A nanobody against a Bacteroidota ASCH domain

The surface this nanobody covers, on an ASCH domain-containing protein from Bacteroidota, takes in a helical stretch, several strand segments and nearby loops. It mixes aromatic and aliphatic side chains with polar and charged ones. All structures and binding outcomes here are computed, and none is measured.

Target sequence: MNILKIVIKGEYFDQIAAKTKKFEYRETSPFWQSRLYDNLGKKRSYDKIEFINGYNKNARRMEVKYEGFNKKGELYHIFLGEILSVTK

Starting nanobody: EVQLVESGGGLVQPGRSLTLSCAASGFIFRRLDMGWYRQAPGKQRELVAAIIAGEPTYADSVKGRFTISRDNAKNSIYLQMNSLRPEDTALYYCAANNELVGNKEYWGQGTQVTVSS

The two are predicted to dock like this:
Amino acid sequence: MNILKIVIKGEYFDQIAAKTKKFEYRETSPFWQSRLYDNLGKKRSYDKIEFINGYNKNARRMEVKYEGFNKKGELYHIFLGEILSVTK
Amino acid sequence: EVQLVESGGGLVQPGRSLTLSCAASGFIFRRLDMGWYRQAPGKQRELVAAIIAGEPTYADSVKGRFTISRDNAKNSIYLQMNSLRPEDTALYYCAANNELVGNKEYWGQGTQVTVSS
Repeated sequence: MNILKIVIKGEYFDQIAAKTKKFEYRETSPFWQSRLYDNLGKKRSYDKIEFINGYNKNARRMEVKYEGFNKKGELYHIFLGEILSVTK
Repeated sequence: EVQLVESGGGLVQPGRSLTLSCAASGFIFRRLDMGWYRQAPGKQRELVAAIIAGEPTYADSVKGRFTISRDNAKNSIYLQMNSLRPEDTALYYCAANNELVGNKEYWGQGTQVTVSS
């Protein structure tokens, strides 16, 4: 089970939960390149994304289906699929 | 100024173990995602293991063999590498990122791990 963990602000967490936000955007950087590609430059496989609302221990969490990504210019466009769970 | 300093690399035989350490200074340690990344000659840098919002995640190639841990009191993360293989040979980097304050990421200079007979 491969999970892509992403920490986000509450505003964007809420937009994803409400299905009004269908992509998550991250700037292209060595950090994000290393998480999205393997050492041969092939896209990594993930089963789901776990969104975490901030760094507090009791942060809200939500799992969505990982649908891959595209790189467009200076941004990775991470596709968000079905909401699989929302925790309290 | 943010500083990340790796240590613990070296030359080891296949099947042996090694522990890497990364000491962080100059920022609020507990509000960072931190992890280990590696780059072998001719390859791209890849994720090995990271702690994201307090929870570890691992590349498939190291699951079951490597363990990442964090000690907030020492401002440090560690990578316990067991059952080392020649393909684990790489320069290992410590990195830190805060997802909430823009795209600020910090990298150490790296520590070399060589697995060879």

Numbering runs sequentially along each chain rather than by an antibody scheme. Each variant is built on, and compared with, the baseline, meaning the best design so far.

In CDR2, binder Glu55 forms salt bridges with target Lys5 and Arg61, close to the like-charged target Glu50. Does E55D reduce the binder's affinity?

Prediction: No, it raises the modelled affinity, and E55D enters the baseline. The shorter aspartate keeps the same partners, so the contacts do not explain the gain.

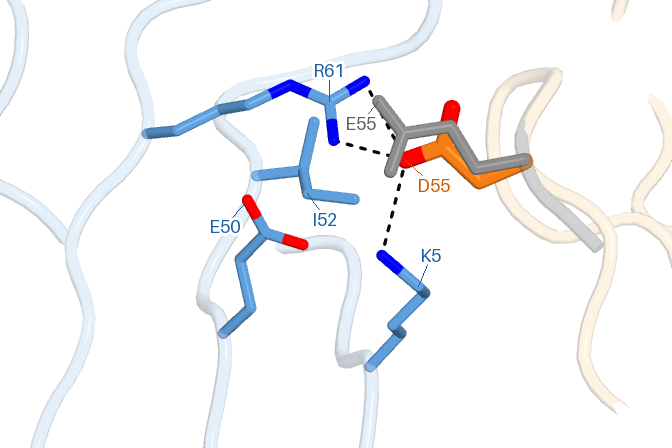
E55D beside target Lys5, Glu50 and Arg61, with the old side chain gray, the new one orange and target residues blue. Only one of the repeated predictions is pictured each time, with dashes for its possible hydrogen bonds; the text goes by what most predictions agree on, which may be fewer bonds.

Binder Arg31, in CDR1, only grazes target Tyr55. What's the verdict on R31L?

Prediction: Favourable, with better computed binding, so the edit is kept. Leucine finds no lasting contact, though binder Ala53 now meets target Tyr55. Shedding a positive charge may help near a surface bearing several lysines and arginines.

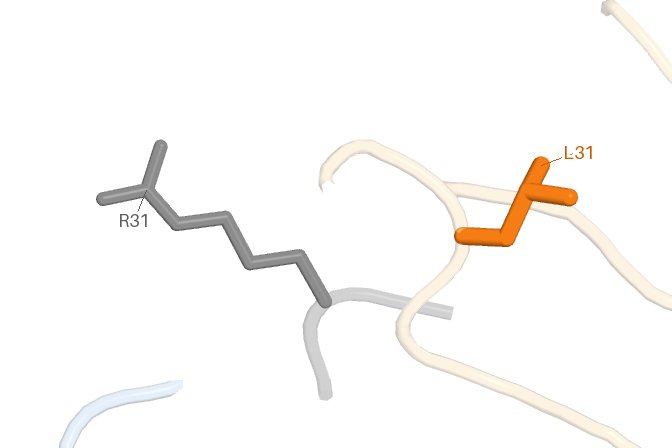
R31L, with the old binder overlaid on the new pose.

In CDR3, binder Glu99 forms salt bridges with target Arg26 and Arg35 and hydrogen bonds with target Val7 and Tyr55. Does E99W weaken or strengthen the association?

Prediction: It weakens the modelled association greatly. Tryptophan lies against target Phe31 and Trp32 but loses those polar links, including the bond from its own backbone to target Tyr55. The rigid ring is probably too bulky to sit as glutamate does.

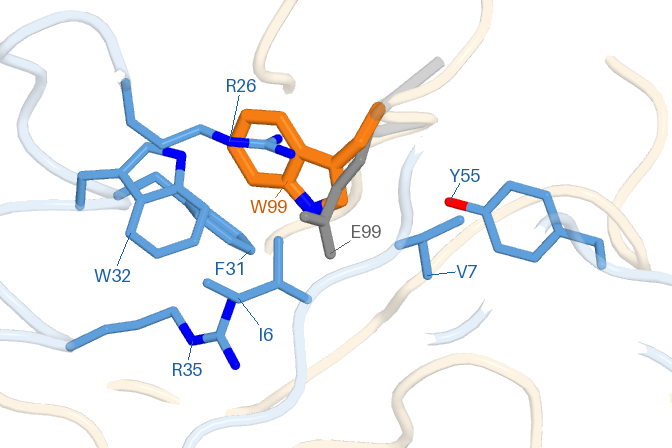
E99W among target Val7, Arg26, Phe31, Trp32, Arg35 and Tyr55.

Binder Asn97, also in CDR3, rests against target Phe31. Does N97L reduce affinity?

Prediction: Yes, predicted affinity falls. Leucine touches the same ring, so the contacts leave the loss unexplained.

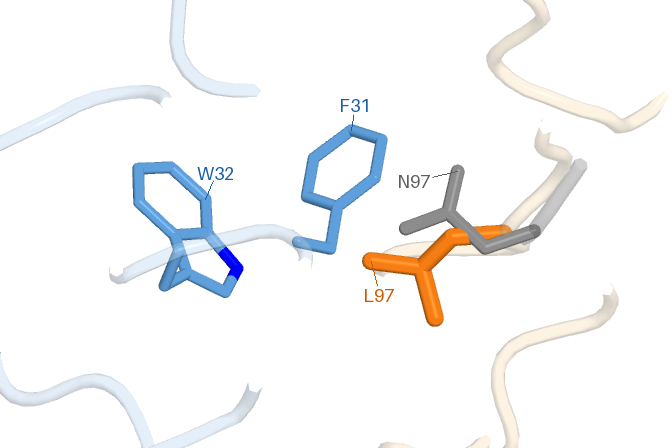
N97L next to target Phe31 and Trp32.

Binder Ala53 in CDR2 touches target Ile52 and Tyr55. In CDR3, Glu99 pairs with target Arg26 and Arg35, while binder Leu100 covers target Val7, Ile8, Lys9 and Tyr55. What's the verdict on A53I, E99D and L100V together?

Prediction: Unfavourable, with much weaker binding expected and no reliable placement of the binder. Shortening two neighbouring CDR3 side chains may pull them away from their partners, but no single edit can be blamed.

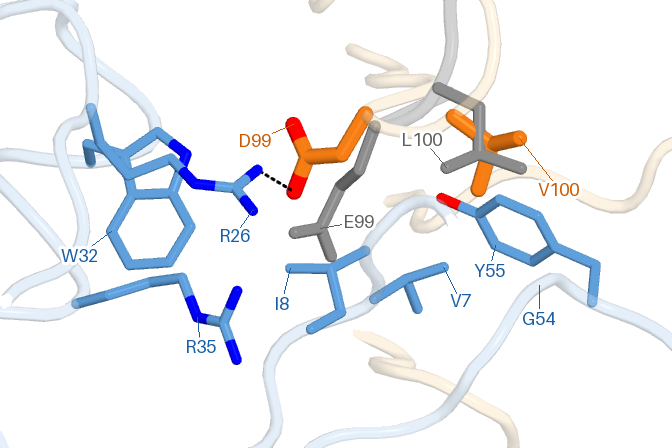
E99D and L100V near target Val7, Ile8, Arg26, Arg35 and Tyr55.

Binder Asn98, in CDR3, leans on target Tyr55. Does N98D weaken or strengthen the association?

Prediction: It weakens it sharply in the model. Aspartate hardly reaches the tyrosine, and framework contacts with target Asn39 and Leu40 are lost, although binder Asn103 gains a hydrogen bond to target Trp32. A charge may be costly to shield from water here.

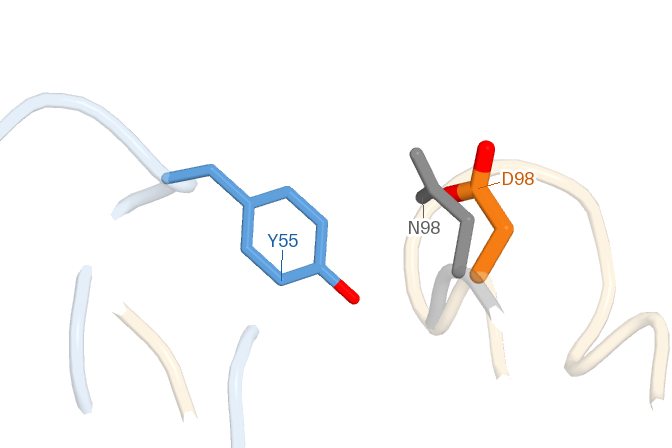
N98D beside target Tyr55.

In CDR1, binder Asp33 sits against target Tyr55 and hydrogen-bonds to it. Does D33L reduce affinity?

Prediction: Yes, computed affinity drops steeply, and the binder's position becomes uncertain. Leucine's side chain cannot form that hydrogen bond, which may help anchor the loop.

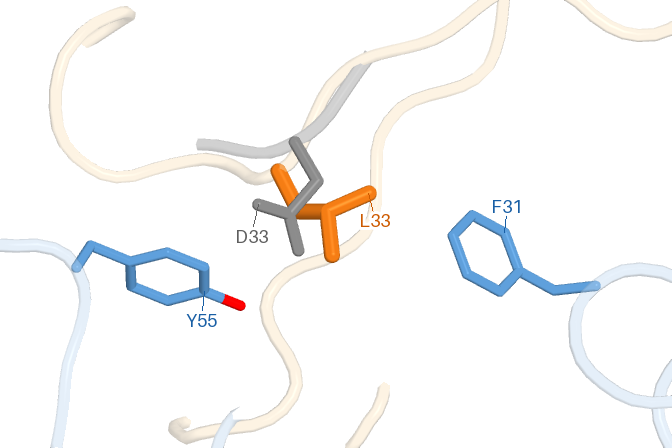
D33L with target Phe31 and Tyr55.

Binder Leu100 spans target Val7, Ile8, Lys9 and Tyr55. What's the verdict on L100M?

Prediction: Unfavourable, with weaker modelled binding. Methionine trades target Ile8 for Gly54, and binder Glu99 loses its hydrogen bond to target Val7 and its salt bridge to target Arg35. Leucine's branched shape seems to seat this part of CDR3 better.

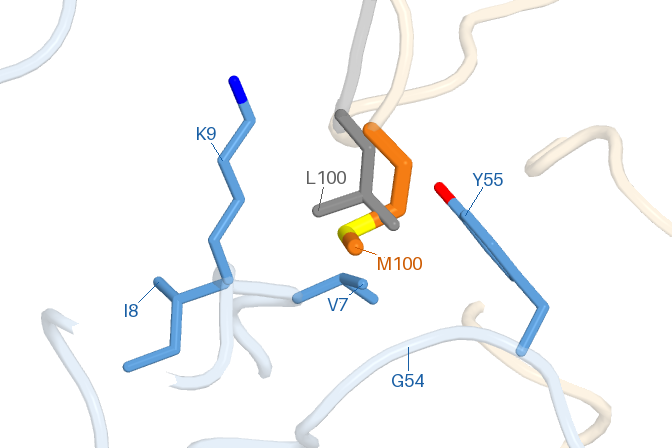
L100M against target Val7, Ile8, Lys9, Gly54 and Tyr55.

Binder Asp55 pairs its charge with target Lys5 and Arg61. Does D55N weaken or strengthen the association?

Prediction: It weakens the computed association. Asparagine still touches the lysine and hydrogen-bonds to the arginine, but both salt bridges go. Since the size hardly changes, the missing charge is the likely cause.

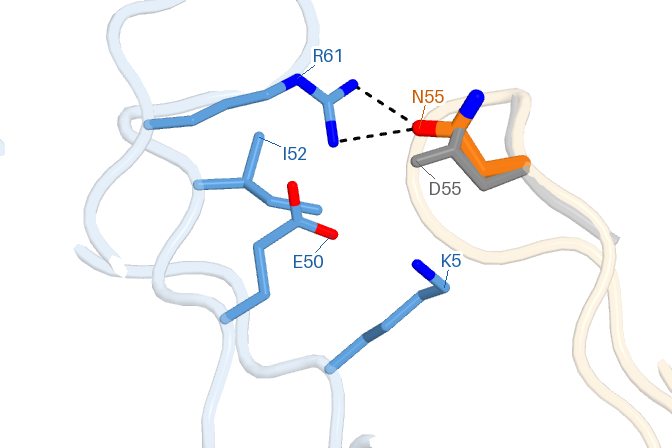
D55N near target Lys5, Glu50 and Arg61.

Binder Ala53 contacts target Ile52 and Tyr55, binder Asp55 pairs with target Lys5 and Arg61, and binder Glu99 with target Arg26 and Arg35. Does combining A53I, D55E and E99M reduce affinity?

Prediction: No, predicted affinity rises, and all three edits join the baseline. Binder Ile53 lies across target Lys5, Val7 and Ile52, and Glu55 keeps the bridge to target Lys5. Binder Met99 nestles among target Ile6, Val7, Phe31 and Trp32, its backbone hydrogen-bonding to target Arg26 and Tyr55. Binder Ile52 also reaches target Phe31. Added nonpolar contact plausibly outweighs the lost salt bridges, though the credit cannot be divided among the edits.

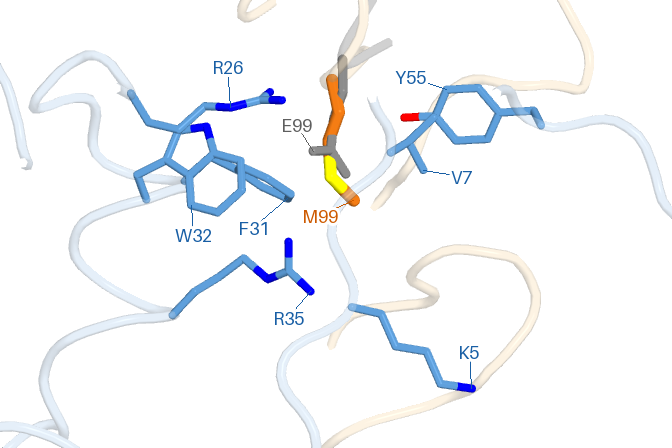
E99M among target Val7, Arg26, Phe31, Trp32, Arg35 and Tyr55.

Binder Gly102, in CDR3, has no consistent contact with the target. What's the verdict on G102P?

Prediction: Favourable. Binding is expected to improve, and the proline is carried forward. It merely brushes target Glu27, but the backbone of binder Asn103 gains a hydrogen bond to that residue. Proline restricts backbone motion and may hold the loop in a suitable shape.

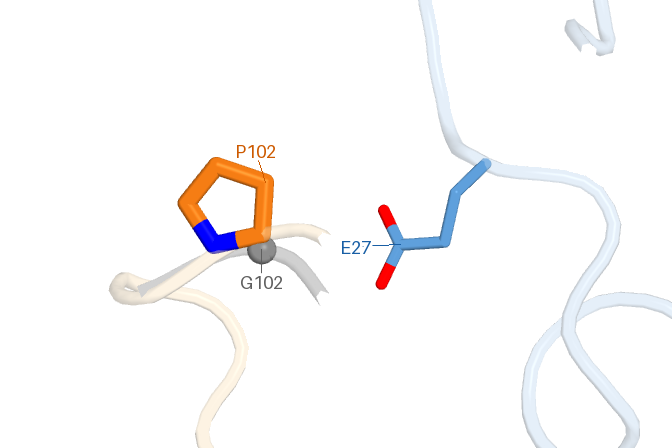
G102P beside target Glu27.

The binder's own Ile52, in CDR2, rests on target Phe31 and Arg35. Does I52M weaken or strengthen the association?

Prediction: It greatly weakens the modelled association. The binder shifts, methionine meets target Lys5, Val7 and Tyr55 instead, and binder Asp33 exchanges its hydrogen bond to target Tyr55 for a salt bridge with target Arg35. Compact, branched isoleucine may help set the binder's orientation.

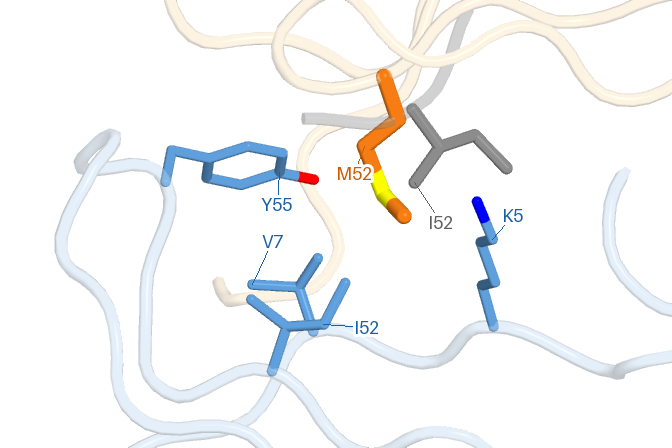
I52M near target Lys5, Val7, Ile52 and Tyr55, with the old binder overlaid on the new pose.

In the current baseline, binder Leu31 touches target Tyr55. Does L31Y reduce affinity?

Prediction: No, computed affinity stays about the same, and the baseline keeps leucine. Tyrosine meets the same target residue, and its ring appears to add little.

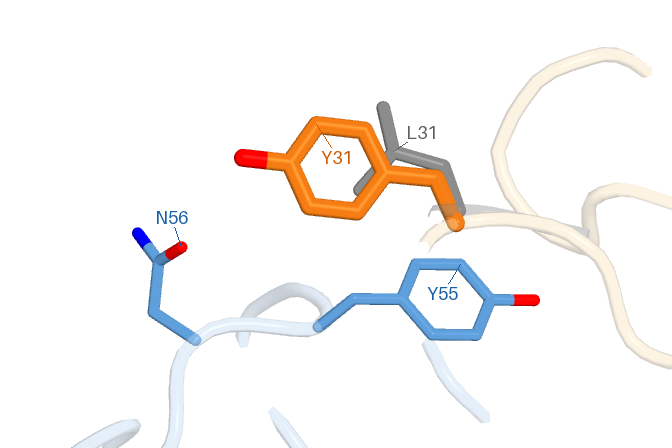
L31Y with target Tyr55 and Asn56.

Binder Ile53 lies against target Lys5, Val7 and Ile52. What's the verdict on I53E?

Prediction: Unfavourable, with far weaker predicted binding and no dependable pose. Despite the nearby lysine, this patch is largely nonpolar and probably tolerates a buried carboxylate poorly.

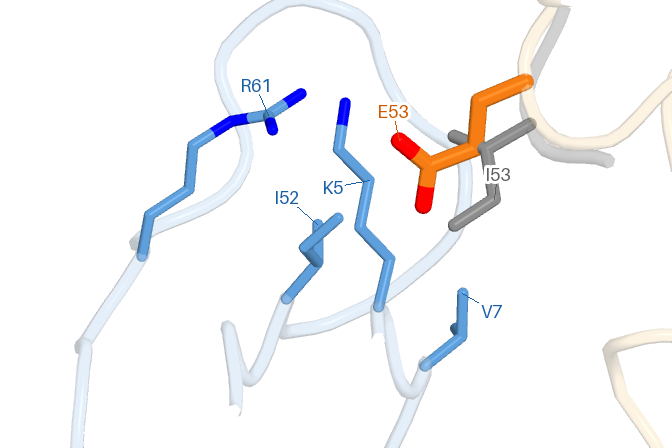
I53E overlaid on the earlier pose, near target Lys5, Val7, Ile52 and Arg61.

Binder Glu55 now forms a salt bridge only with target Lys5. Does E55D weaken or strengthen the association on this baseline?

Prediction: It weakens it in the model, even though aspartate bridges to both target Lys5 and Arg61. The contacts do not account for this. The same edit helps the starting design, so the preferred length may depend on neighbours such as binder Ile53.

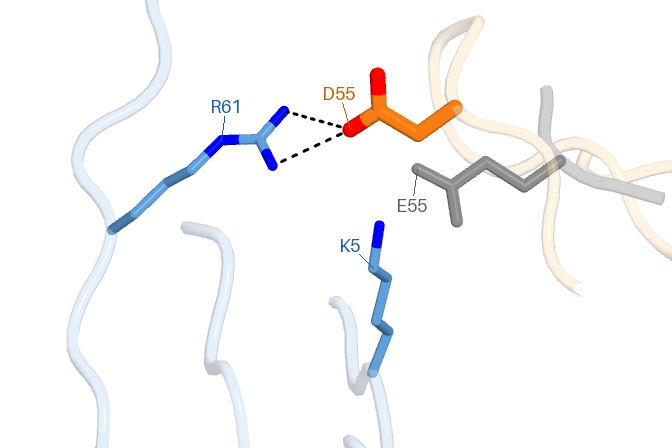
E55D beside target Lys5 and Arg61.

Binder Ile52 sits against the target helix at Phe31 and Arg35. Does I52W reduce affinity?

Prediction: Yes, modelled affinity falls a long way. Tryptophan makes no stable contact, binder Asp33 loses target Tyr55, and binder Ile53 loses target Val7. The large ring probably does not fit and disturbs its neighbours.

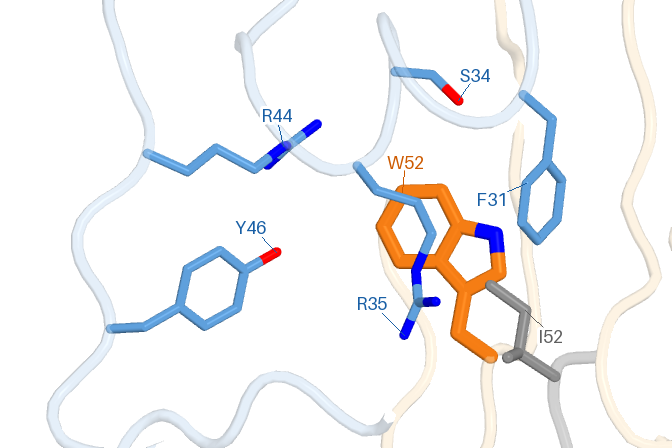
I52W near target Phe31, Ser34, Arg35, Arg44 and Tyr46.

Binder Asp33 touches target Phe31 and hydrogen-bonds to target Tyr55, binder Glu55 pairs with target Lys5, and binder Asn98 now just skims target Tyr55. What's the verdict on D33I, E55D and N98V together?

Prediction: Unfavourable, with much weaker computed binding and a shifted pose. Binder Ile33 meets target Val7 and Tyr55 without the hydrogen bond, binder Asp55 bridges to target Lys5 and Arg61 near Glu50, and binder Val98 scarcely reaches the tyrosine. The lost hydrogen bond may contribute, as with D33L, but this variant does not isolate it.

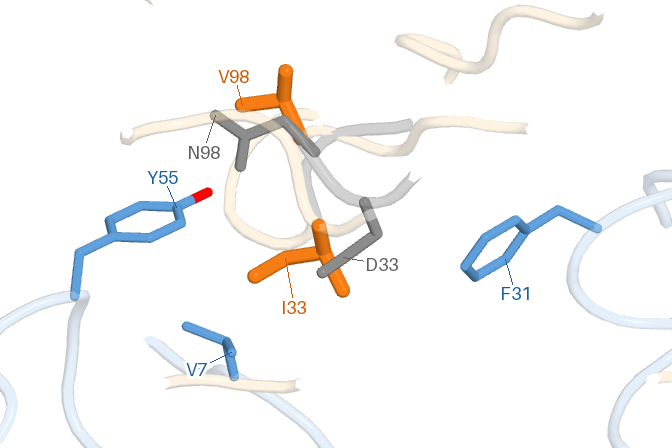
D33I and N98V with target Val7, Phe31 and Tyr55.

Binder Glu105, in CDR3, makes only glancing contact with target Ser29, Pro30 and Phe31. Does E105H weaken or strengthen the association?

Prediction: It severely weakens the predicted association, leaving no trustworthy pose. Such light contacts do not explain so large a loss. In the starting design this glutamate hydrogen-bonds to target Ser29 and the Phe31 backbone, so an acid may suit the start of that helix.

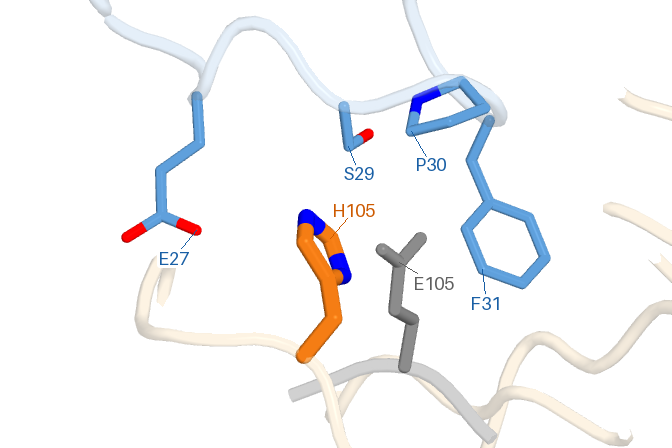
E105H beside target Glu27, Ser29, Pro30 and Phe31.

The best design overall carries R31L, A53I, E99M and G102P, with binder position 55 back at glutamate. It is predicted to bind far better than the start, and its interface is modelled with confidence.

Final nanobody: EVQLVESGGGLVQPGRSLTLSCAASGFIFRLLDMGWYRQAPGKQRELVAAIIIGEPTYADSVKGRFTISRDNAKNSIYLQMNSLRPEDTALYYCAANNMLVPNKEYWGQGTQVTVSS

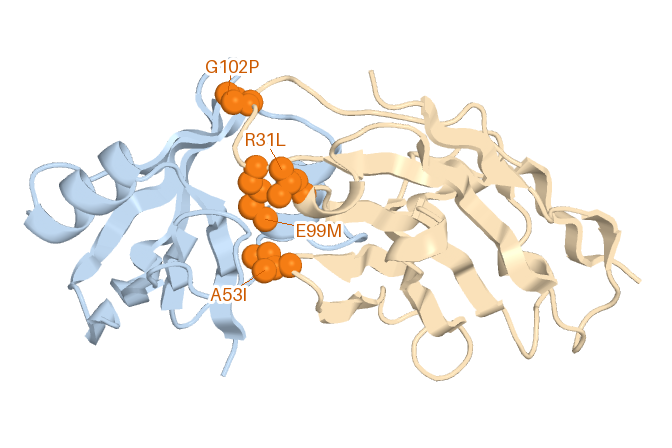
The final complex, with the target pale blue, the binder pale orange and side chains that differ from the start as orange spheres.

The predictions favour a nonpolar centre with closely fitted shapes: binder Ile52 on target Phe31 and Arg35, binder Ile53 and Leu100 around target Val7, and flexible binder Met99 reaching target Phe31 and Trp32. The gain with Ile53 and Met99 is seen only as part of a combined edit.

Around that centre, they favour binder Asp33 hydrogen-bonded to target Tyr55 and an acid at binder position 55 facing target Lys5, preferably glutamate in the final setting. Elsewhere the binder does best with Asn97, Asn98, Pro102 and Glu105, and with leucine or tyrosine at 31. The binder edits to avoid, by these predictions, are tryptophan at 52 or 99, methionine at 52 or 100, leucine at 97, an added acid at 53 or 98, and removal of the acid at 33, 55 or 105.